Target, Peptidase inhibitor I78 family protein from Palleronia: MTNPIRFALVLSALGLAGCVDDTDMSSAAPDLVSQGEMPRFCRGAAAEEFSARPMDVITLPAEPDQGMYTVPGQIDDLFFYCTFSAEGRLVGVDRA
Starting binder, a nanobody numbered sequentially along its chain: QVQLVESGGGLVQAGGSLRLSCAASGFTDNILITHWYRQAPGKEREWVAAIKVSNGITHYADSVKGRFTISRDNAKNTVYLQMNSLKPEDTAVYYCNVEDPLSETDFEDYWGQGTQVTVSS

Backbone model:
Amino acid sequence: MTNPIRFALVLSALGLAGCVDDTDMSSAAPDLVSQGEMPRFCRGAAAEEFSARPMDVITLPAEPDQGMYTVPGQIDDLFFYCTFSAEGRLVGVDRA
Amino acid sequence: QVQLVESGGGLVQAGGSLRLSCAASGFTDNILITHWYRQAPGKEREWVAAIKVSNGITHYADSVKGRFTISRDNAKNTVYLQMNSLKPEDTAVYYCNVEDPLSETDFEDYWGQGTQVTVSS
């Protein structure tokens, strides 16, 4: 048996993200997306990620998932999902 | 002037079938993605199915897979939801929703007024 389960490598977002600047008034979340808008933003992100036209992208409603949101989608035969944080920031677009 | 009109709802016994229609008018020529949603009393709106009108690719919620079929008639600008093997938990107002793209990230959403489906045991 030589099949060790690899640790999911959390991207080493080096400690910059831990320093929230409480005095930054521009931190009013201009890139946060409401749950209802998540499919629309996911469509654009997936079109860019997979070099597709937005009109070829199907996105489905965001589903709550462990304190985040997942948006499933499809481009032709390619299945993917977008992940949004609880606050509505796009975290990633990945093949399913 | 854009309108979506759902029809075909009604009362049916469990195990029965209904076909819902979503007739679209006032769109120029690009109904990109049509969805069906449903909402039972006191519950959040639940997504049911989607069809990409141009190529007929479909998606279904797990709760309806194998029982419901979404389809299109592009000559009539109408999308259908064939609902078979209906269960009491399918009781809801069913809404159609159309996403019409304006740009890469901007889409317009249009909603019909809904059609009631009631499934009795």
The verdicts on binding below rest on how predicted structures of the interface are judged, so structures and outcomes alike are computed, not measured.

Problem: A variant of the starting design carries two substitutions in the binder, I57V in CDR2 and E104Y in CDR3. Does it bind better or worse than the starting design, the first reference?

Solution: The pair is expected to reduce affinity, so the starting design remains the reference. There, the binder's I57 rests against the target's I58, and the binder's E104 lies against the target's P54. The variant has no reliably placed interface, so the fate of both contacts is unknown. Valine is smaller than isoleucine and may fill the space beside I58 less well, but the two substitutions arrive together and neither can be blamed alone.

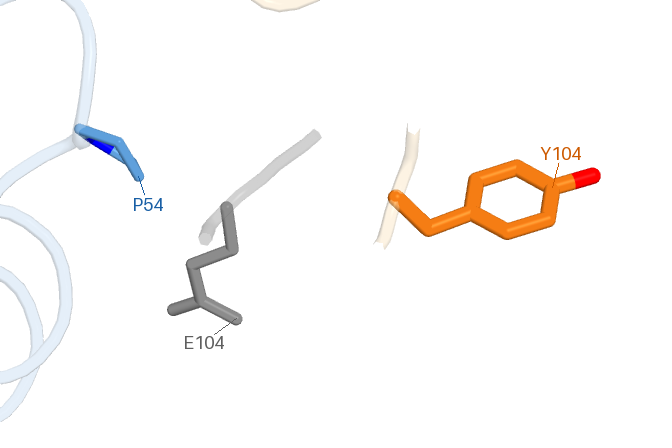
The binder's E104Y on the starting design's pose, with the old side chain gray, the new one orange and the target's P54 blue. Each close-up shows one of several predicted models, with close polar atoms joined by dashes; only those that persist from model to model count as bonds in the text.

Problem: E99 sits in the binder's CDR3. What happens when the substitution E99W replaces this acid with a large aromatic residue?

Solution: This variant ranks lower than the reference in the predictions and is not carried forward. In the reference, E99 forms a salt bridge with the target's R43. Tryptophan has no charge with which to replace it, which probably accounts for at least part of the loss. The model does not settle on a dependable position for W99, so any new contacts it makes cannot be read.

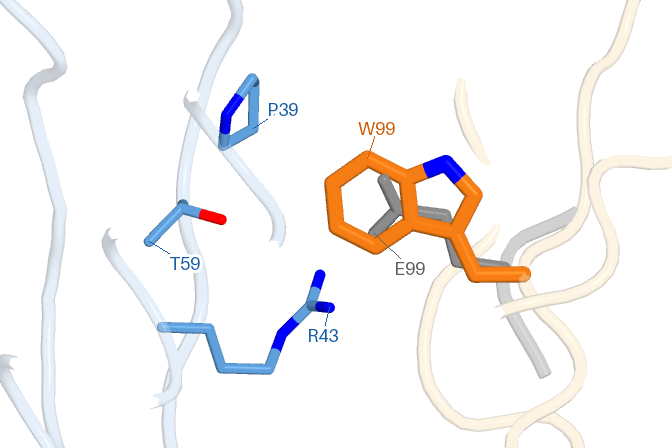
The binder's E99W on the reference's pose, with the target's P39, R43 and T59.

Problem: The next variant joins L32M in CDR1 to D100Y in CDR3. Is this double substitution favorable?

Solution: It is predicted to boost binding and becomes the new reference. The contacts do not make the reason obvious. L32 touches the target's M55 beforehand, whereas M32 holds no lasting contact in the new model. Position 100 has no stable target contact either as aspartate or as tyrosine. The visible gain is elsewhere, where the binder's unchanged I57 now also meets the target's D76. The benefit belongs to the pair, since neither substitution is tested alone.

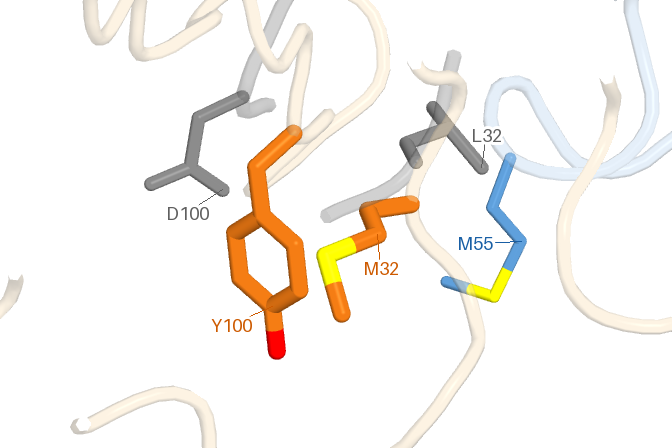
The binder's L32M and D100Y, with the target's M55.

Problem: Two residues are now made smaller or more polar: I33T in CDR1 and N55G in CDR2. How does this variant compare with the new reference?

Solution: It is computed to be neutral, ranking about level, and the reference is kept. T33 still touches the target's I58, as I33 does. N55 only grazes the target's D76, so glycine gives up little there. The binder shifts in its pose, however, and I57 loses its contacts with I58 and D76. Why this costs so little is not clear from the contacts; a gain from one substitution could be masking a loss from the other.

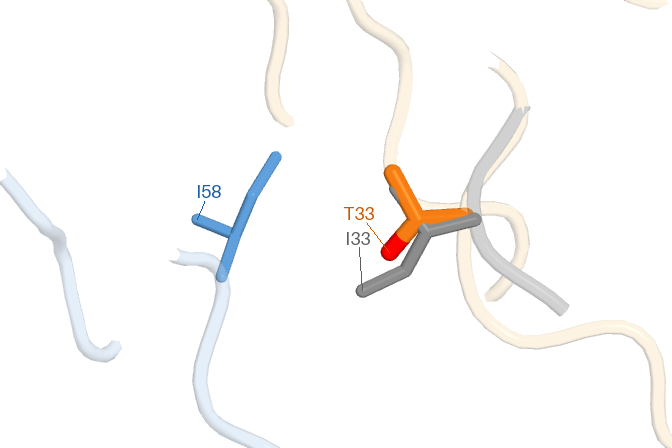
The binder's I33T, with the reference laid onto the variant's pose and the target's I58 shown.

Problem: E99Q keeps nearly the same side-chain size in CDR3 but removes the charge. It comes with S103V in the same loop. Does similar size suffice?

Solution: Apparently not: the variant is predicted to diminish binding by a wide margin, and the reference stands. Glutamine is neutral, so it cannot form the salt bridge that E99 makes with the target's R43. That loss is a likely contributor, in line with the weaker ranking of E99W. S103 has no steady contact with the target to lose, yet S103V may still contribute. The new interface is too uncertain to separate the two.

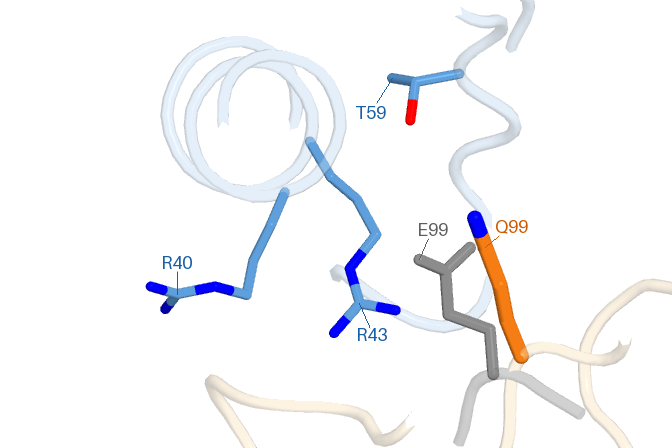
The binder's E99Q, with the target's R40, R43 and T59.

Problem: Two conservative substitutions are combined, I31L in CDR1 and K52R in CDR2. One keeps a greasy side chain, the other a positive charge. Is that enough to preserve the interface?

Solution: The variant is computed to be highly unfavorable, and the reference is unchanged. I31 lies against the target's M55. K52 does more: its side chain hydrogen-bonds to the backbone of M55 and also contacts D56 and I58 of the target. No trustworthy placement emerges for either new residue. Arginine is bulkier than lysine and may not fit in the same space, though I31L could share the blame.

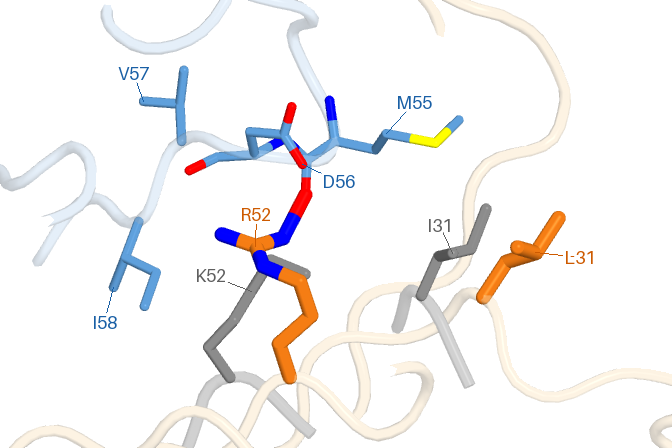
The binder's K52R and I31L, with the target's M55, D56, V57 and I58.

Problem: I33 in CDR1 is replaced by a much larger aromatic residue in I33W. Does more surface mean better binding?

Solution: No; I33W is expected to reduce affinity greatly, and the reference holds its place. I33 sits against the target's I58. Tryptophan is also hydrophobic, so loss of greasy character is a poor explanation. Its size is the likelier problem, as the space that accepts isoleucine may be too small for it. The model gives no clear view of where W33 ends up.

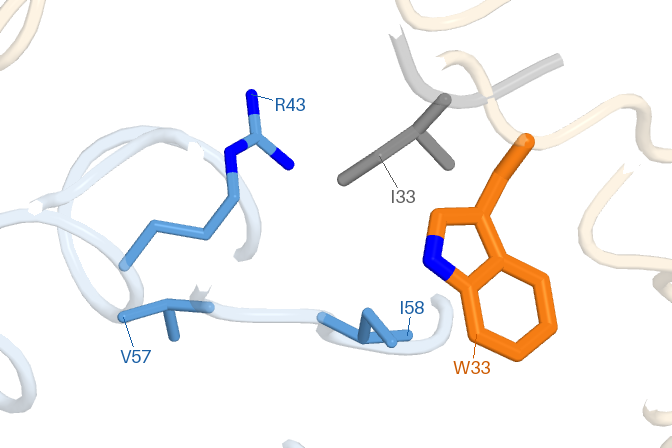
The binder's I33W, with the target's R43, V57 and I58.

Problem: H35, near the end of CDR1, becomes a smaller polar residue in H35N. Is a change this far from the main contacts noticeable?

Solution: The variant ranks lower in the predictions, and the reference goes forward unaltered. H35 has only a light contact with the target's T59, and N35 has no lasting one. Asparagine's shorter side chain may explain that small loss. The whole pose also moves, which suggests that the residue matters to how the binder sits, but the contacts alone do not fully explain the result.

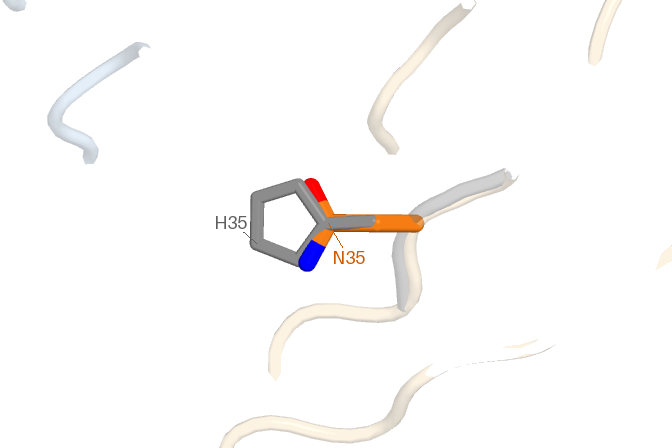
The binder's H35N, with the reference laid onto the variant's pose; no target residue is close enough to be drawn.

Problem: In CDR2, H59R exchanges histidine for a longer, positively charged residue. Can arginine take over its role?

Solution: H59R is computed to be strongly unfavorable, so H59 stays in the reference. Histidine touches the target's L60 and Q74 and hydrogen-bonds to Q74. Arginine keeps the L60 contact but loses both the packing and the hydrogen bond at Q74, while the pose shifts. Although arginine can form hydrogen bonds in principle, its greater length may prevent it from fitting here as histidine does.

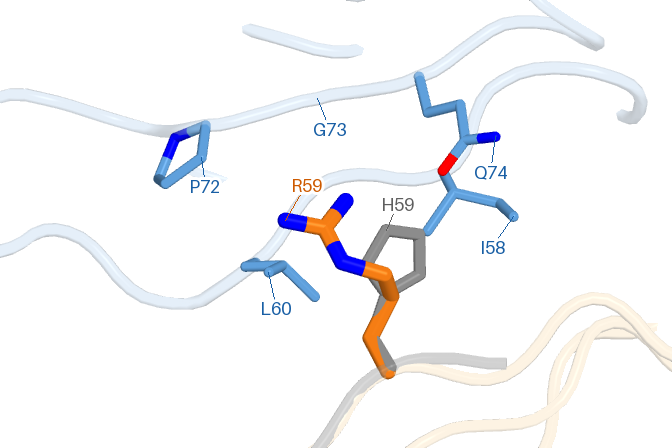
The binder's H59R, with the target's I58, L60, P72, G73 and Q74.

Problem: N55D changes a neutral CDR2 residue into an acid of almost the same size. What does the added negative charge do?

Solution: It is predicted to diminish binding, and the reference remains in place. N55 only brushes the target's D76; D55 puts a second negative charge near that acid, and repulsion between them is a plausible cause. The pose shifts too. The binder's K52 loses its hydrogen bond to the backbone of the target's M55, and I57 loses contact with D76.

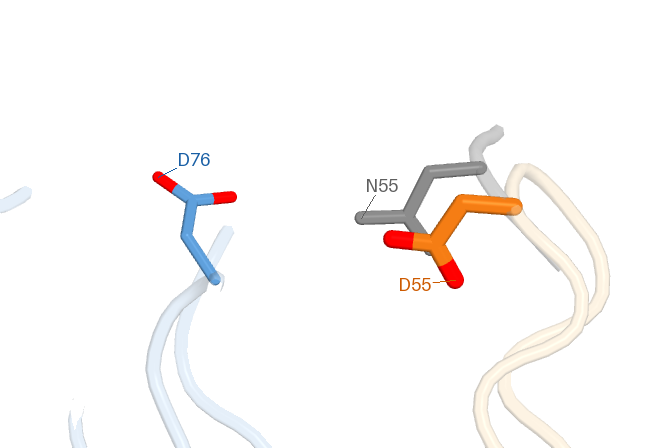
The binder's N55D, with the target's D76.

Problem: P101 lies in CDR3. The substitution P101M replaces its compact ring with a longer, flexible hydrophobic side chain. Does this help or hurt?

Solution: P101M ranks higher in the predictions and is carried forward as the new reference. Both residues contact the target's M55, so the gain is not a new partner. Methionine may cover that hydrophobic neighbor more fully, being longer and more flexible. This is the only substitution in the variant, so the improvement can be credited to it, although the accompanying shift in pose may be part of how it works.

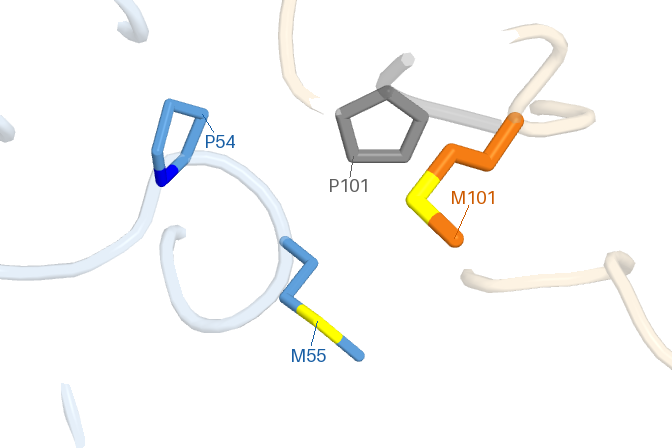
The binder's P101M, with the target's P54 and M55.

Problem: A variant of this reference has I57Y in CDR2 and Y110F in CDR3. Is an aromatic residue welcome at position 57?

Solution: The combination is expected to reduce affinity sharply, and the reference is retained. I57 touches the target's I58 and Q74, while Y57 contacts Q74 and D76 instead. Exchanging a hydrophobic neighbor for an acidic one may be a poor trade for this side chain. Position 110 has no steady target contact before or after, but Y110F is not tested separately, so its share is unknown.

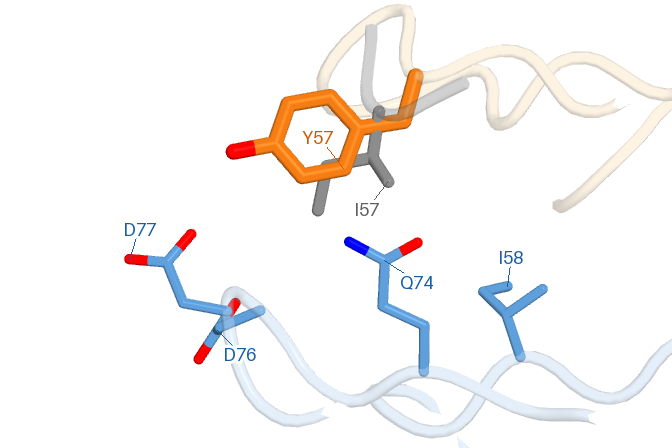
The binder's I57Y, with the target's I58, Q74, D76 and D77.

Problem: I33V trims a CDR1 side chain slightly, while E99K reverses the charge of a CDR3 residue. How does the double variant fare?

Solution: It ranks far lower in the predictions, and neither substitution is kept. E99 pairs with the target's R43 through a salt bridge; K99 would bring a positive charge towards another positive charge. Repulsion there is a reasonable suspect. I33 also touches the target's I58, and valine offers less bulk for that contact. With no dependable interface in the model, the two effects cannot be divided.

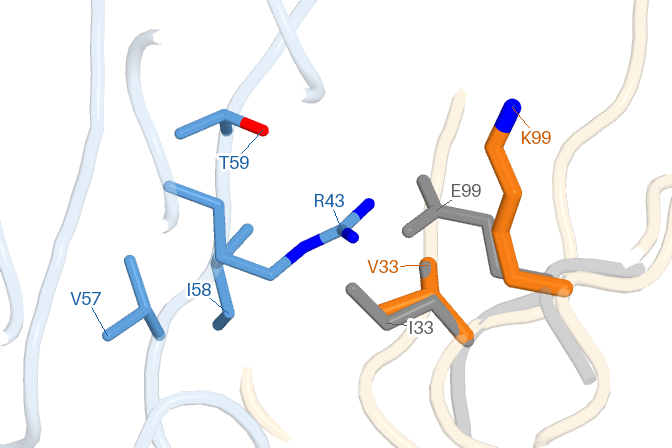
The binder's E99K and I33V on the reference's pose, with the target's R43, V57, I58 and T59.

Problem: D109R reverses another CDR3 charge, this time at a residue with only a light contact in the reference. Is it harmless?

Solution: Far from it: D109R is predicted to diminish binding strongly, and D109 is kept. In the reference this aspartate merely grazes the target's M1, which does not explain so large a loss. In the starting design, however, it forms a salt bridge with the target's R40. A positive residue may therefore be poorly suited to this neighborhood, but R109 has no reliable position to confirm it.

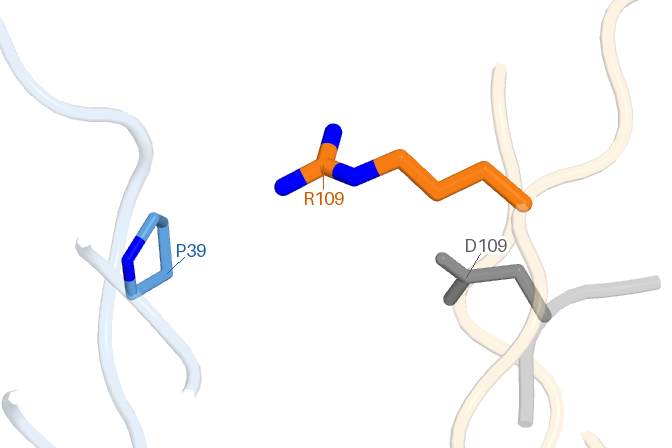
The binder's D109R, with the target's P39.

Problem: K52F replaces the CDR2 lysine with an aromatic, uncharged residue. Can hydrophobic contact compensate?

Solution: The variant is computed to be very unfavorable, and the reference keeps K52. Lysine's side chain hydrogen-bonds to the backbone of the target's M55 and contacts D56 and I58. Phenylalanine's side chain can neither form such a hydrogen bond nor offer a positive charge near D56, which probably hurts. Its actual placement stays unresolved.

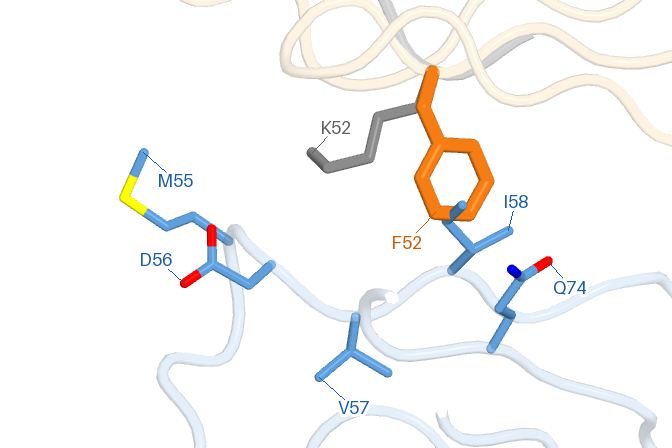
The binder's K52F on the reference's pose, with the target's M55, D56, V57, I58 and Q74.

Problem: H59F in CDR2 and D109L in CDR3 both replace polar side chains with hydrophobic ones. Does the interface gain from this?

Solution: The pair is expected to reduce affinity by a large amount, leaving the reference as it is. H59 contacts the target's L60 and Q74 and hydrogen-bonds to Q74, a bond phenylalanine's side chain cannot make. D109 has only its slight contact with M1. Loss of the polar link to Q74 is a likely factor, but D109L also removes a charge, and the uncertain model cannot apportion the damage.

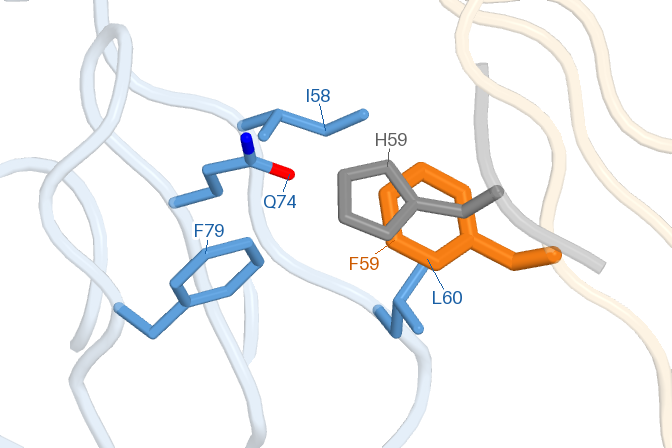
The binder's H59F, with the target's I58, L60, Q74 and F79.

Problem: I33L in CDR1 and I57L in CDR2 merely rearrange the same number of carbon atoms. Are isoleucine and leucine interchangeable here?

Solution: Not as a pair: the variant ranks far lower in the predictions, and both isoleucines stay. The direct contacts survive, with L33 touching the target's I58 and L57 touching I58 and Q74. Yet the pose shifts, and the binder's E104 loses its contact with the target's P54. Leucine's different shape may disturb the fit, but which position matters more is unresolved.

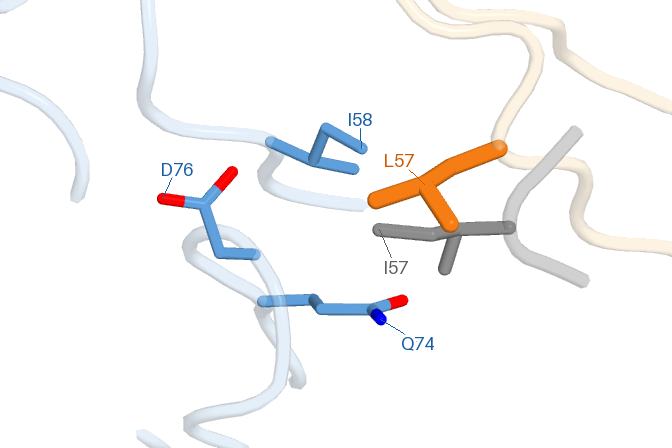
The binder's I57L, with the target's I58, Q74 and D76.

The last reference is the overall best. It combines L32M, D100Y and P101M, and is predicted to bind far better than the starting design, with moderate confidence in its modelled interface.

Final binder: QVQLVESGGGLVQAGGSLRLSCAASGFTDNIMITHWYRQAPGKEREWVAAIKVSNGITHYADSVKGRFTISRDNAKNTVYLQMNSLKPEDTAVYYCNVEYMLSETDFEDYWGQGTQVTVSS

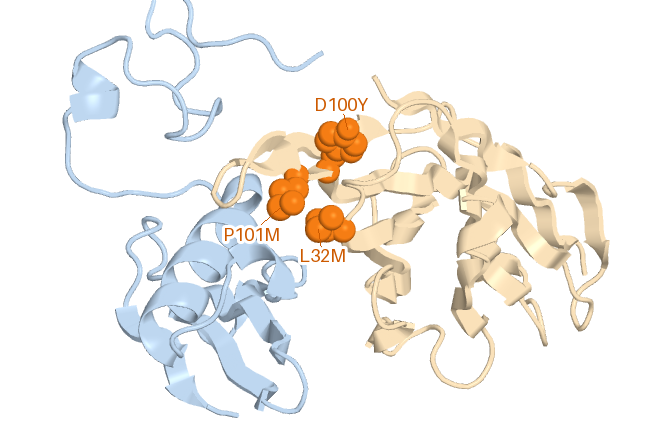
The whole final complex, with the target pale blue, the binder pale orange and the side chains that differ from the start as orange spheres.

For this target, the predictions favor a binder that meets the hydrophobic stretch around M55, I58, L60 and P61 while keeping a few well-placed polar links. In the final model, the binder's M32 and M101 both touch M55; only the benefit of M101 is isolated. Isoleucine serves well at 33 and 57. Tryptophan at 33 is clearly disfavored, while threonine is tolerated alongside N55G; the losses with valine or leucine at 33, and with every replacement at 57, come from paired substitutions and carry that doubt.

Lysine is favored at 52, where it reaches the M55 backbone, D56 and I58, and histidine at 59, where it joins L60 and Q74. An acid is favored at 99, opposite R43: neutral and positive replacements all rank lower, though only tryptophan is tested alone. Aspartate is also the safer choice at 109, even though its final contacts do not show why. The predictions advise against a negative charge at 55, near D76, and against assuming that a larger or chemically similar side chain will fit.